Scientist: Which surface does the binder cover on this SCP domain-containing protein from the hookworm Necator americanus?

Target: MTILKEIFKVVFAVSLSGSLQEELPMCNDEKYGLNDNTRDQLYNGIKPLMKSGQLAYKCELEVASGMILEDPNKDFQFTEATKTYPLIFEVEAKDGDTPSSVNKAALKFWEKYIPHLGTSRKAVGCGYLLQWGYHKFICLFDDKE

Starting binder: MKLKIKKTERNKRGLYTNEVVIDGRKYKAGMVFNSLEEFLEALGAIPLDEVDEIEFEEVKEEAQ

Structure prediction before any mutation:
Amino acid sequence: MTILKEIFKVVFAVSLSGSLQEELPMCNDEKYGLNDNTRDQLYNGIKPLMKSGQLAYKCELEVASGMILEDPNKDFQFTEATKTYPLIFEVEAKDGDTPSSVNKAALKFWEKYIPHLGTSRKAVGCGYLLQWGYHKFICLFDDKE
Amino acid sequence: MKLKIKKTERNKRGLYTNEVVIDGRKYKAGMVFNSLEEFLEALGAIPLDEVDEIEFEEVKEEAQ
Repeated sequence: MTILKEIFKVVFAVSLSGSLQEELPMCNDEKYGLNDNTRDQLYNGIKPLMKSGQLAYKCELEVASGMILEDPNKDFQFTEATKTYPLIFEVEAKDGDTPSSVNKAALKFWEKYIPHLGTSRKAVGCGYLLQWGYHKFICLFDDKE
Repeated sequence: MKLKIKKTERNKRGLYTNEVVIDGRKYKAGMVFNSLEEFLEALGAIPLDEVDEIEFEEVKEEAQ
């Protein structure tokens, strides 16, 4: 009984998170870590839109994305210093929003931008913040896997 | 639905954004582009047939 429950729990968790897929790392930064379902949804939505056939996910870019969202100026001076390429989305929060519906809205607005990143962008990491009544996203791209 | 597009250029690399209002809800999206022309090409790929009104504003932050 107990062993069967533990096996079922592990299989269910793996299926939901996709964490056993070698394409996405476990990002566990306590302050800037992105929700696992949001990371999966954004990455799986972005990757097919890239002109290149390859896109890695980097936890360090996820942390950097969160740090930029926390920056009160939000003028992307950090991205110039680090040679990263920002992709941004903001929407007014309203009743009925779900994490999934907001993620899909970001991907919809980005779908025509992402091909213009070209073929040199090799990795991505994303951040999210609900701040001042807005859902705010940033994804950072760089040229290194 | 009403769509207001605002372009903002922040520096030499050009962070370009558009701000739109759809059904009274404000949206903003953007990316760094190598030029204004590249940004306008990406904007032209937006399904503008869903747009009632377009307003375009350019903000420049040029030193000297």

Colleague: It lies along the target strand from P86 to E92, between a helical patch bearing F109, Y113 and H116 and another bearing F76 and E80. Residues numbered above 64 are the target's; the rest are the binder's. All structures and outcomes here are computed, with no binder made or tested.

Scientist: Binder loop residue R13 hydrogen-bonds to the backbone of target T79 and T84. Does R13N improve predicted recognition?

Colleague: No, it worsens sharply, and the complex becomes uncertain. With the rest unchanged, the shorter asparagine may leave that loop unanchored.

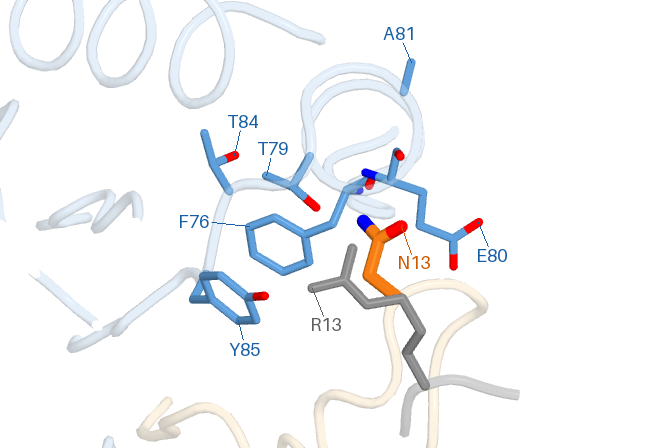
R13N near T79, E80 and T84, with the old side chain gray, the new one orange and target residues blue. The close-ups each come from a single predicted structure, whose polar contacts are dashed; some don't hold up in repeat predictions, and the text doesn't count them.

Scientist: R25 touches V91, E92 and K94 and salt-bridges D97. Y27 lies against F89, V91 and F109; F33 against Y113 and H116; E38 against H116. Suppose R25A/Y27L/F33M/E38T were present. Would the modelled binder be poorer?

Colleague: Yes, far poorer, with no reliable placement. Losing a salt bridge and two aromatic rings could explain it, but the effects are inseparable.

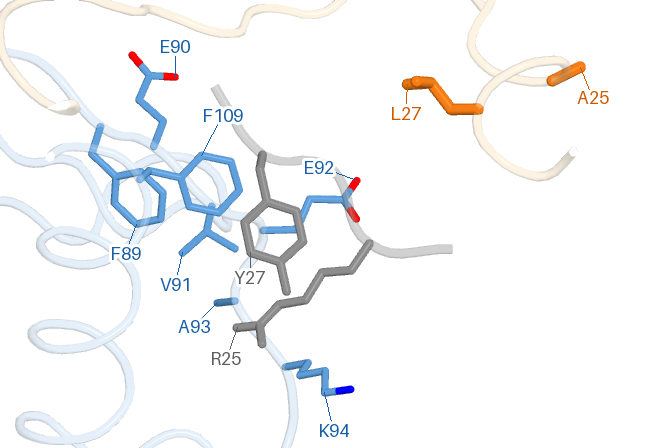
R25A and Y27L beside F89, V91, K94 and F109.

Scientist: E61, on the binder's last strand, has no stable target contact. What is the predicted consequence of E61M?

Colleague: Decline. It is steep, and the binding arrangement is unresolved. The contacts don't explain it.

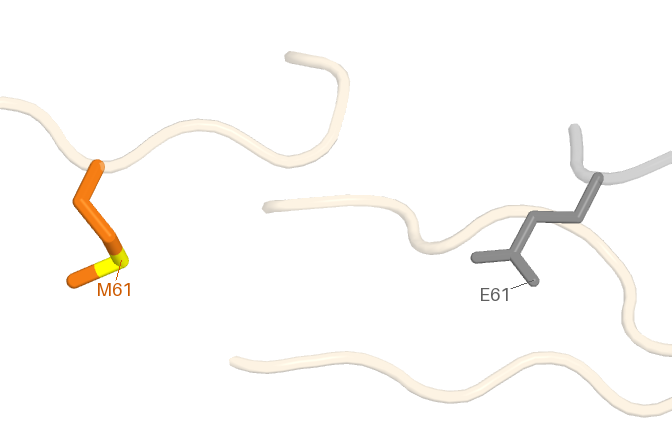
E61M, with no target residue near enough to show.

Scientist: L15 touches F76, R25 bridges to D97, and K26 and K28 pair through their backbones with E92 and E90. Does L15A/R25K/K26R/K28N lose or gain predicted affinity relative to the running best?

Colleague: It loses heavily and finds no dependable fit. Keeping the charges at 25 and 26 is insufficient here, though any of the mutations could be responsible.

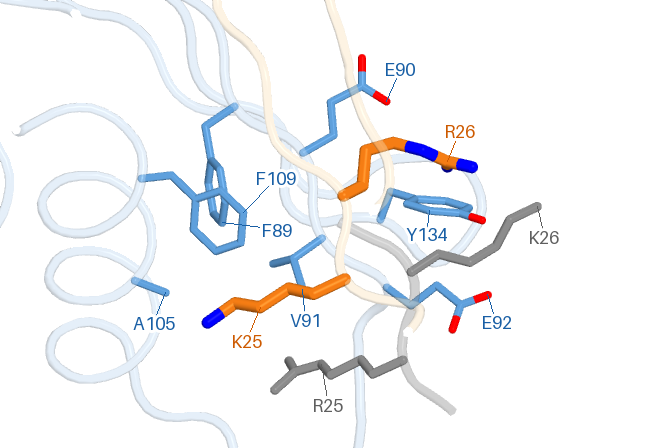
R25K and K26R near V91, E92 and Y134.

Scientist: G30 pairs backbone to backbone with I88. Predict the consequence of G30I for engagement.

Colleague: Probably much weaker engagement, with the docking in doubt. A branched side chain may crowd the paired strands where glycine lets them approach.

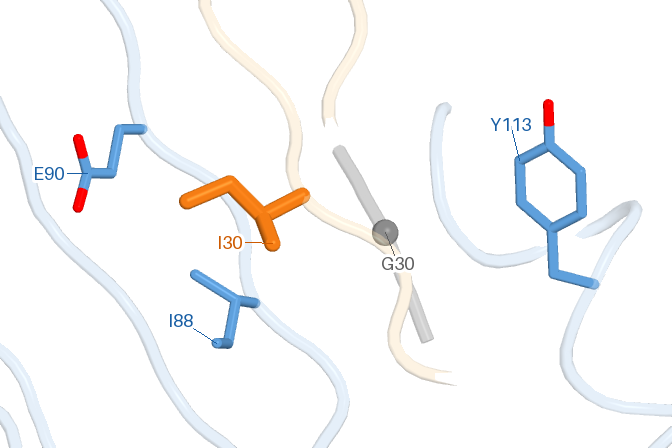
G30I beside I88, E90 and Y113.

Scientist: V32, on the same strand, rests on P86 and hydrogen-bonds to its backbone. Does V32I improve predicted recognition?

Colleague: No, it worsens greatly, leaving no trustworthy complex. Perhaps space is tight, though the contacts hardly explain such a cost for one extra carbon.

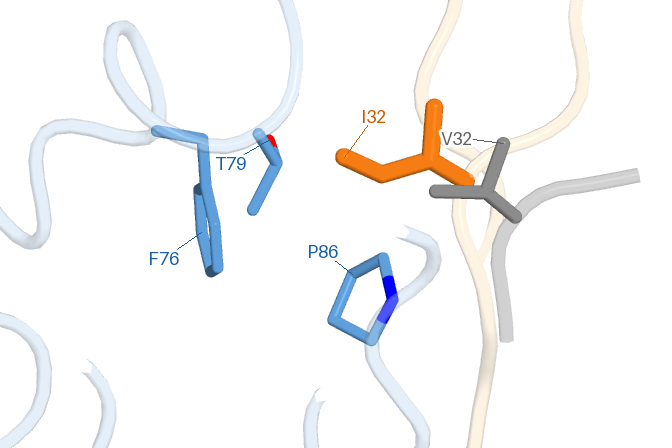
V32I near F76, T79 and P86.

Scientist: R10 salt-bridges D75, R13 holds the T79 and T84 backbone, E38 touches H116, and F39 grazes Y113. With R10Q/R13K/E38F/F39H, would the modelled binder be poorer?

Colleague: Yes, much poorer, with no settled position. The loop's polar links and the binder's helix change together, so either could be the cause.

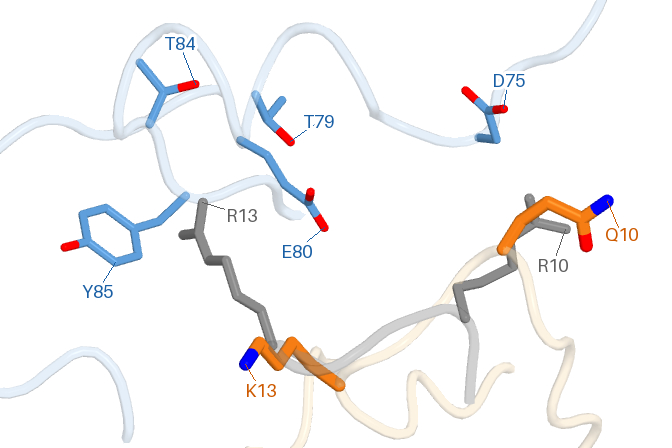
R10Q and R13K near D75, T79 and T84.

Scientist: K26 lies against E92 and bonds to it through the backbone. A verdict on the predicted binding change with K26V?

Colleague: None. Valine keeps those contacts, and R13 now touches Y85. Backbone pairing seems to matter more here than lysine's charge.

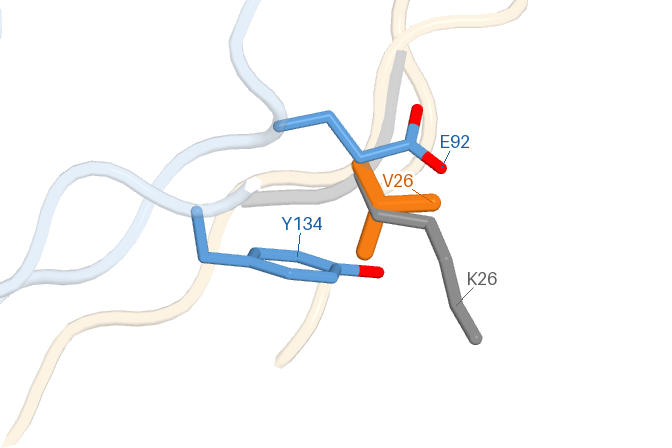
K26V beside E92 and Y134.

Scientist: T17 touches I88, G24 skims E92, K28 pairs with E90, and M31 nestles among L87, Y113, H116 and L117. Does T17Y/G24R/K28V/M31T lose or gain predicted affinity?

Colleague: It loses a great deal, and no convincing complex emerges. Threonine may underfill methionine's largely hydrophobic site, but that mutation isn't isolated.

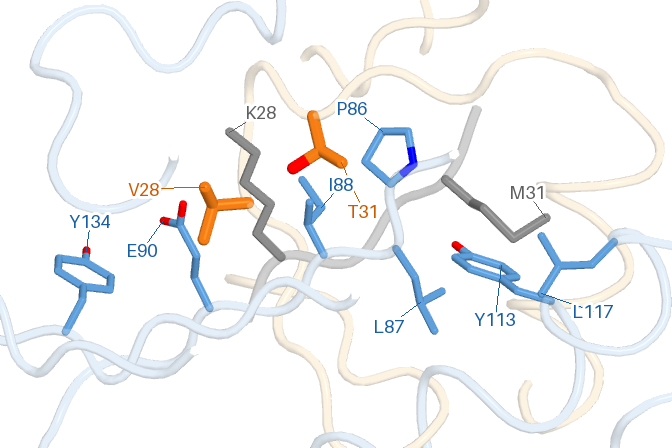
M31T and K28V near L87, E90, Y113 and L117.

Scientist: K12 and E61 lack stable contacts, R13 bonds to T79 and T84, and strand residue N18 hydrogen-bonds to Y113. Predict engagement for K12L/R13N/N18M/E61M.

Colleague: Probably stronger, and this becomes the running best. M18 lies against F109, M61 meets Q77 and E80, L12 brushes E80 and Y85, and N13 grazes Y85. N11 gains a backbone hydrogen bond to E80 and L15 reaches I88, while T17 leaves I88, V20 leaves F109 and V32 unpairs from P86. Methionine plausibly suits the aromatic F109, but no mutation earns individual credit. R13N and E61M each fare badly alone, so context appears decisive.

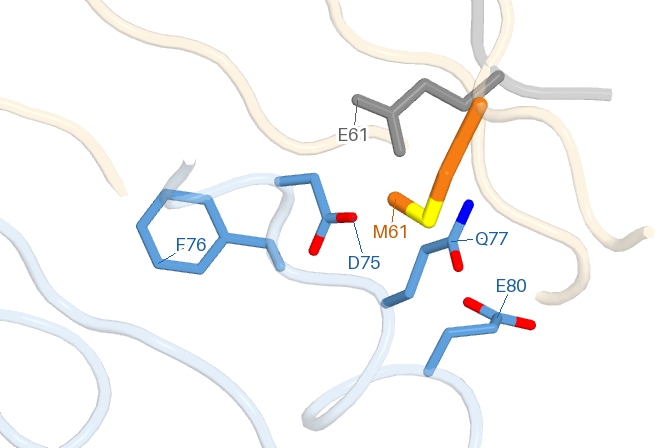
E61M near F76, Q77 and E80.

Scientist: On that new background, G14, at the start of a binder strand, has no lasting target contact. Does G14T improve predicted recognition?

Colleague: Yes, and it is carried forward too. T14 makes no lasting contact either, but L12 settles against E80 with a backbone hydrogen bond. R10 moves onto F76, giving up links to E80 and T84, and L15 leaves F76. Threonine favors strands and may steady the adjoining loop.

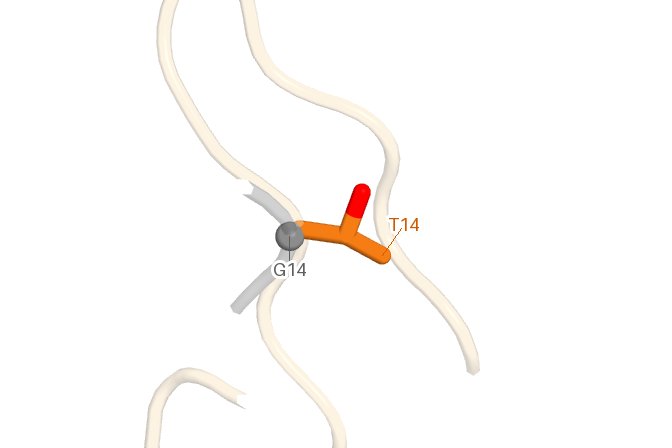
G14T, with no target residue close enough to draw.

Scientist: R25 still bridges to D97, while F33, F39 and L43 touch Y113, and F33 also H116. Suppose R25Y/F33Y/F39W/L43F were present. A poorer binder in the prediction?

Colleague: Yes, by far, with no credible placement. The salt bridge cannot form, and larger rings may overcrowd Y113; either might be enough.

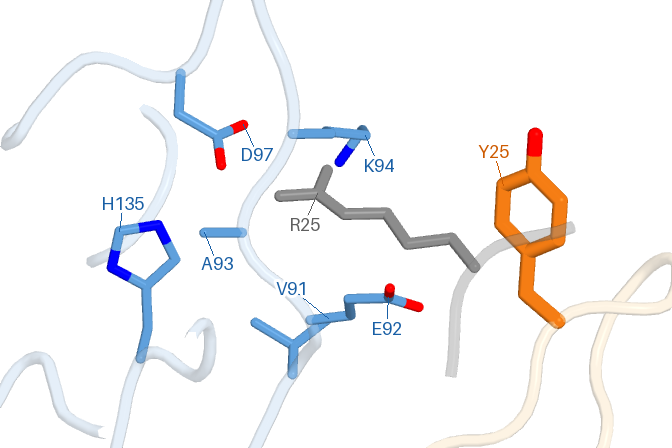
R25Y near V91, K94 and D97.

Scientist: A42, in the binder's helix, sits against K112 and Y113. Describe the predicted consequence of A42I.

Colleague: Decline. Isoleucine keeps both contacts and adds H116, but its bulk may push the helix out of place. Extra contact need not mean a better fit.

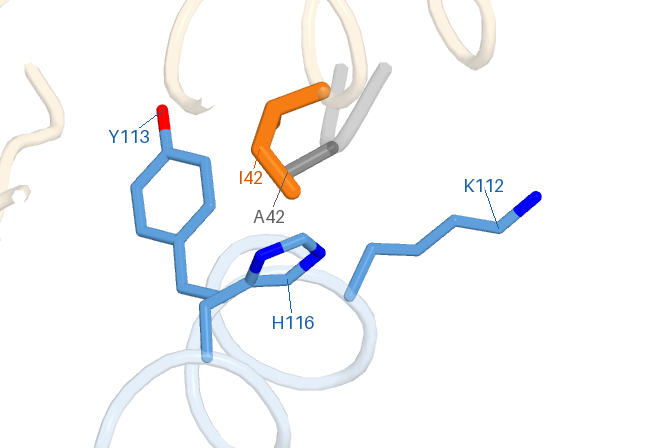
A42I against K112, Y113 and H116.

Scientist: R25 lies along V91 and the like-charged K94, bonding to the E92 backbone and D97. Does R25Q lose or gain predicted affinity against the running best?

Colleague: It loses substantially, and its position becomes unclear. Neutral glutamine removes any repulsion from K94, but also the salt bridge. Arginine's reach and hydrogen bonding probably count alongside charge, consistent with the poor showing of the design containing R25K.

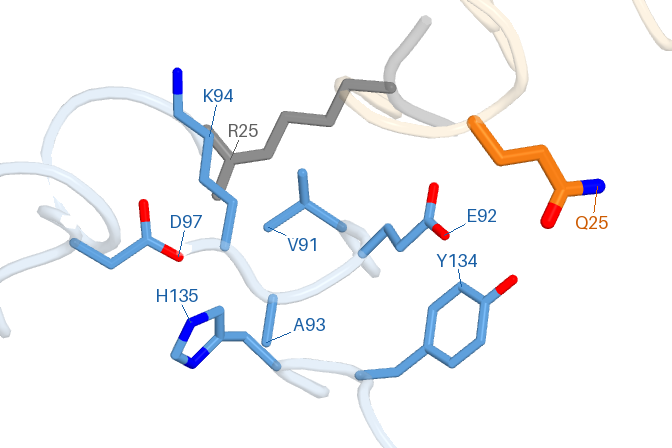
R25Q near E92, K94 and D97.

Scientist: N11 rests on E80 with a backbone hydrogen bond, L15 touches I88, F33 touches Y113 and H116, and E62 grazes F76. Predict engagement for N11K/L15A/F33Y/E62H.

Colleague: Probably far weaker. K11 keeps only the backbone bond, A15 and H62 lose touch, and Y33 retains its partners. A29 also leaves Y113, and M31 and E38 lose their packing and hydrogen bond, respectively, with H116. The interface seems to loosen broadly, with no single cause identifiable.

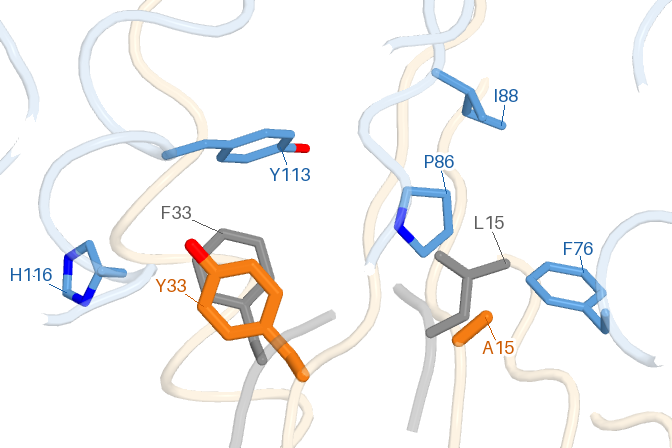
F33Y and L15A near I88, Y113 and H116.

Scientist: Loop residue A45 touches K108 and F109. Does A45N improve predicted recognition?

Colleague: No, it is essentially unaffected, so alanine stays. Asparagine still touches F109 and hydrogen-bonds to the backbone of both, and R10 regains its E80 salt bridge. But F39 leaves Y113 and I46 leaves F109, so gains and losses may cancel.

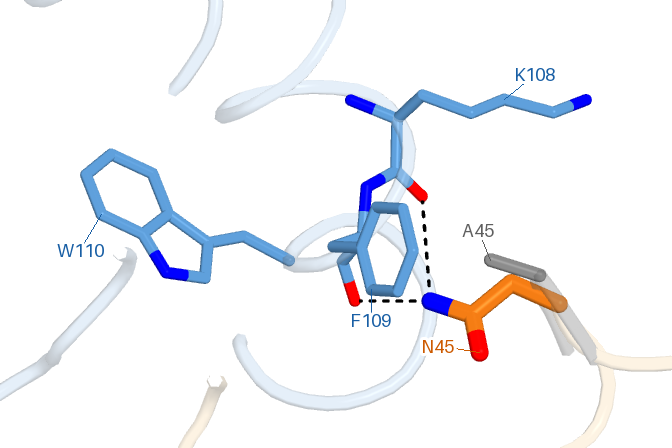
A45N beside K108, F109 and W110.

Scientist: E62 only skims F76. With E62D, would the modelled binder be poorer?

Colleague: No, about as good, and the running best stands. Aspartate keeps the charge and the glancing contact, suggesting length matters little here.

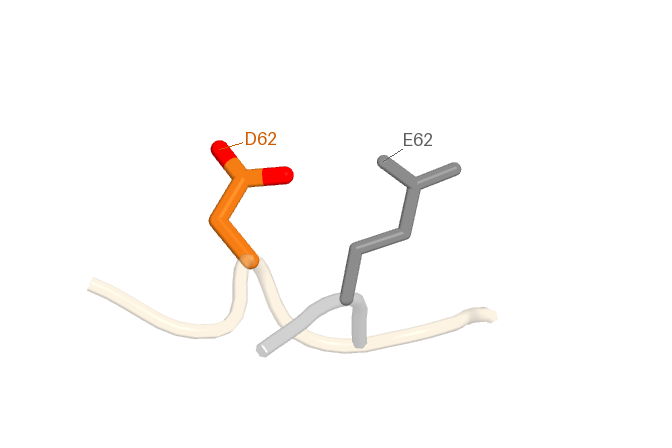
E62D, with no target residue within drawing range.

Scientist: Which design is best overall?

Colleague: The one carrying K12L/R13N/G14T/N18M/E61M. It is predicted to bind far better than the start, with a confidently modelled interface.

Final binder: MKLKIKKTERNLNTLYTMEVVIDGRKYKAGMVFNSLEEFLEALGAIPLDEVDEIEFEEVKMEAQ

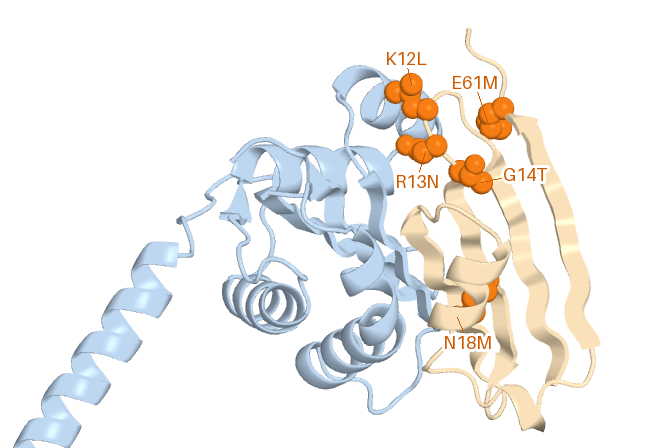
The final complex, with the target pale blue, the binder pale orange and side chains that differ from the start as orange spheres.

Scientist: What does this target want from a binder?

Colleague: The predictions favor a strand whose backbone at 26, 28 and 30 pairs with target E92, E90 and I88. Position 26 tolerates valine, but they favor keeping glycine at 30, valine at 32 and arginine at 25, reaching D97.

They also favor hydrophobic cover over the target's aromatic patch: M18 and Y27 on F109, M31 and F33 around Y113 and H116, and a small alanine at 42. On the other flank, L15 covers I88, R10 and M61 meet F76, and the backbones of 11 and 12 bond to E80, apparently helped by threonine at 14. Many of these residues change only in groups, so their individual importance is less certain.

Avoid replacing R25, adding bulk at 30, 32 or 42, or introducing R13N or E61M alone, since their predicted benefit appears only in combination with K12L/N18M.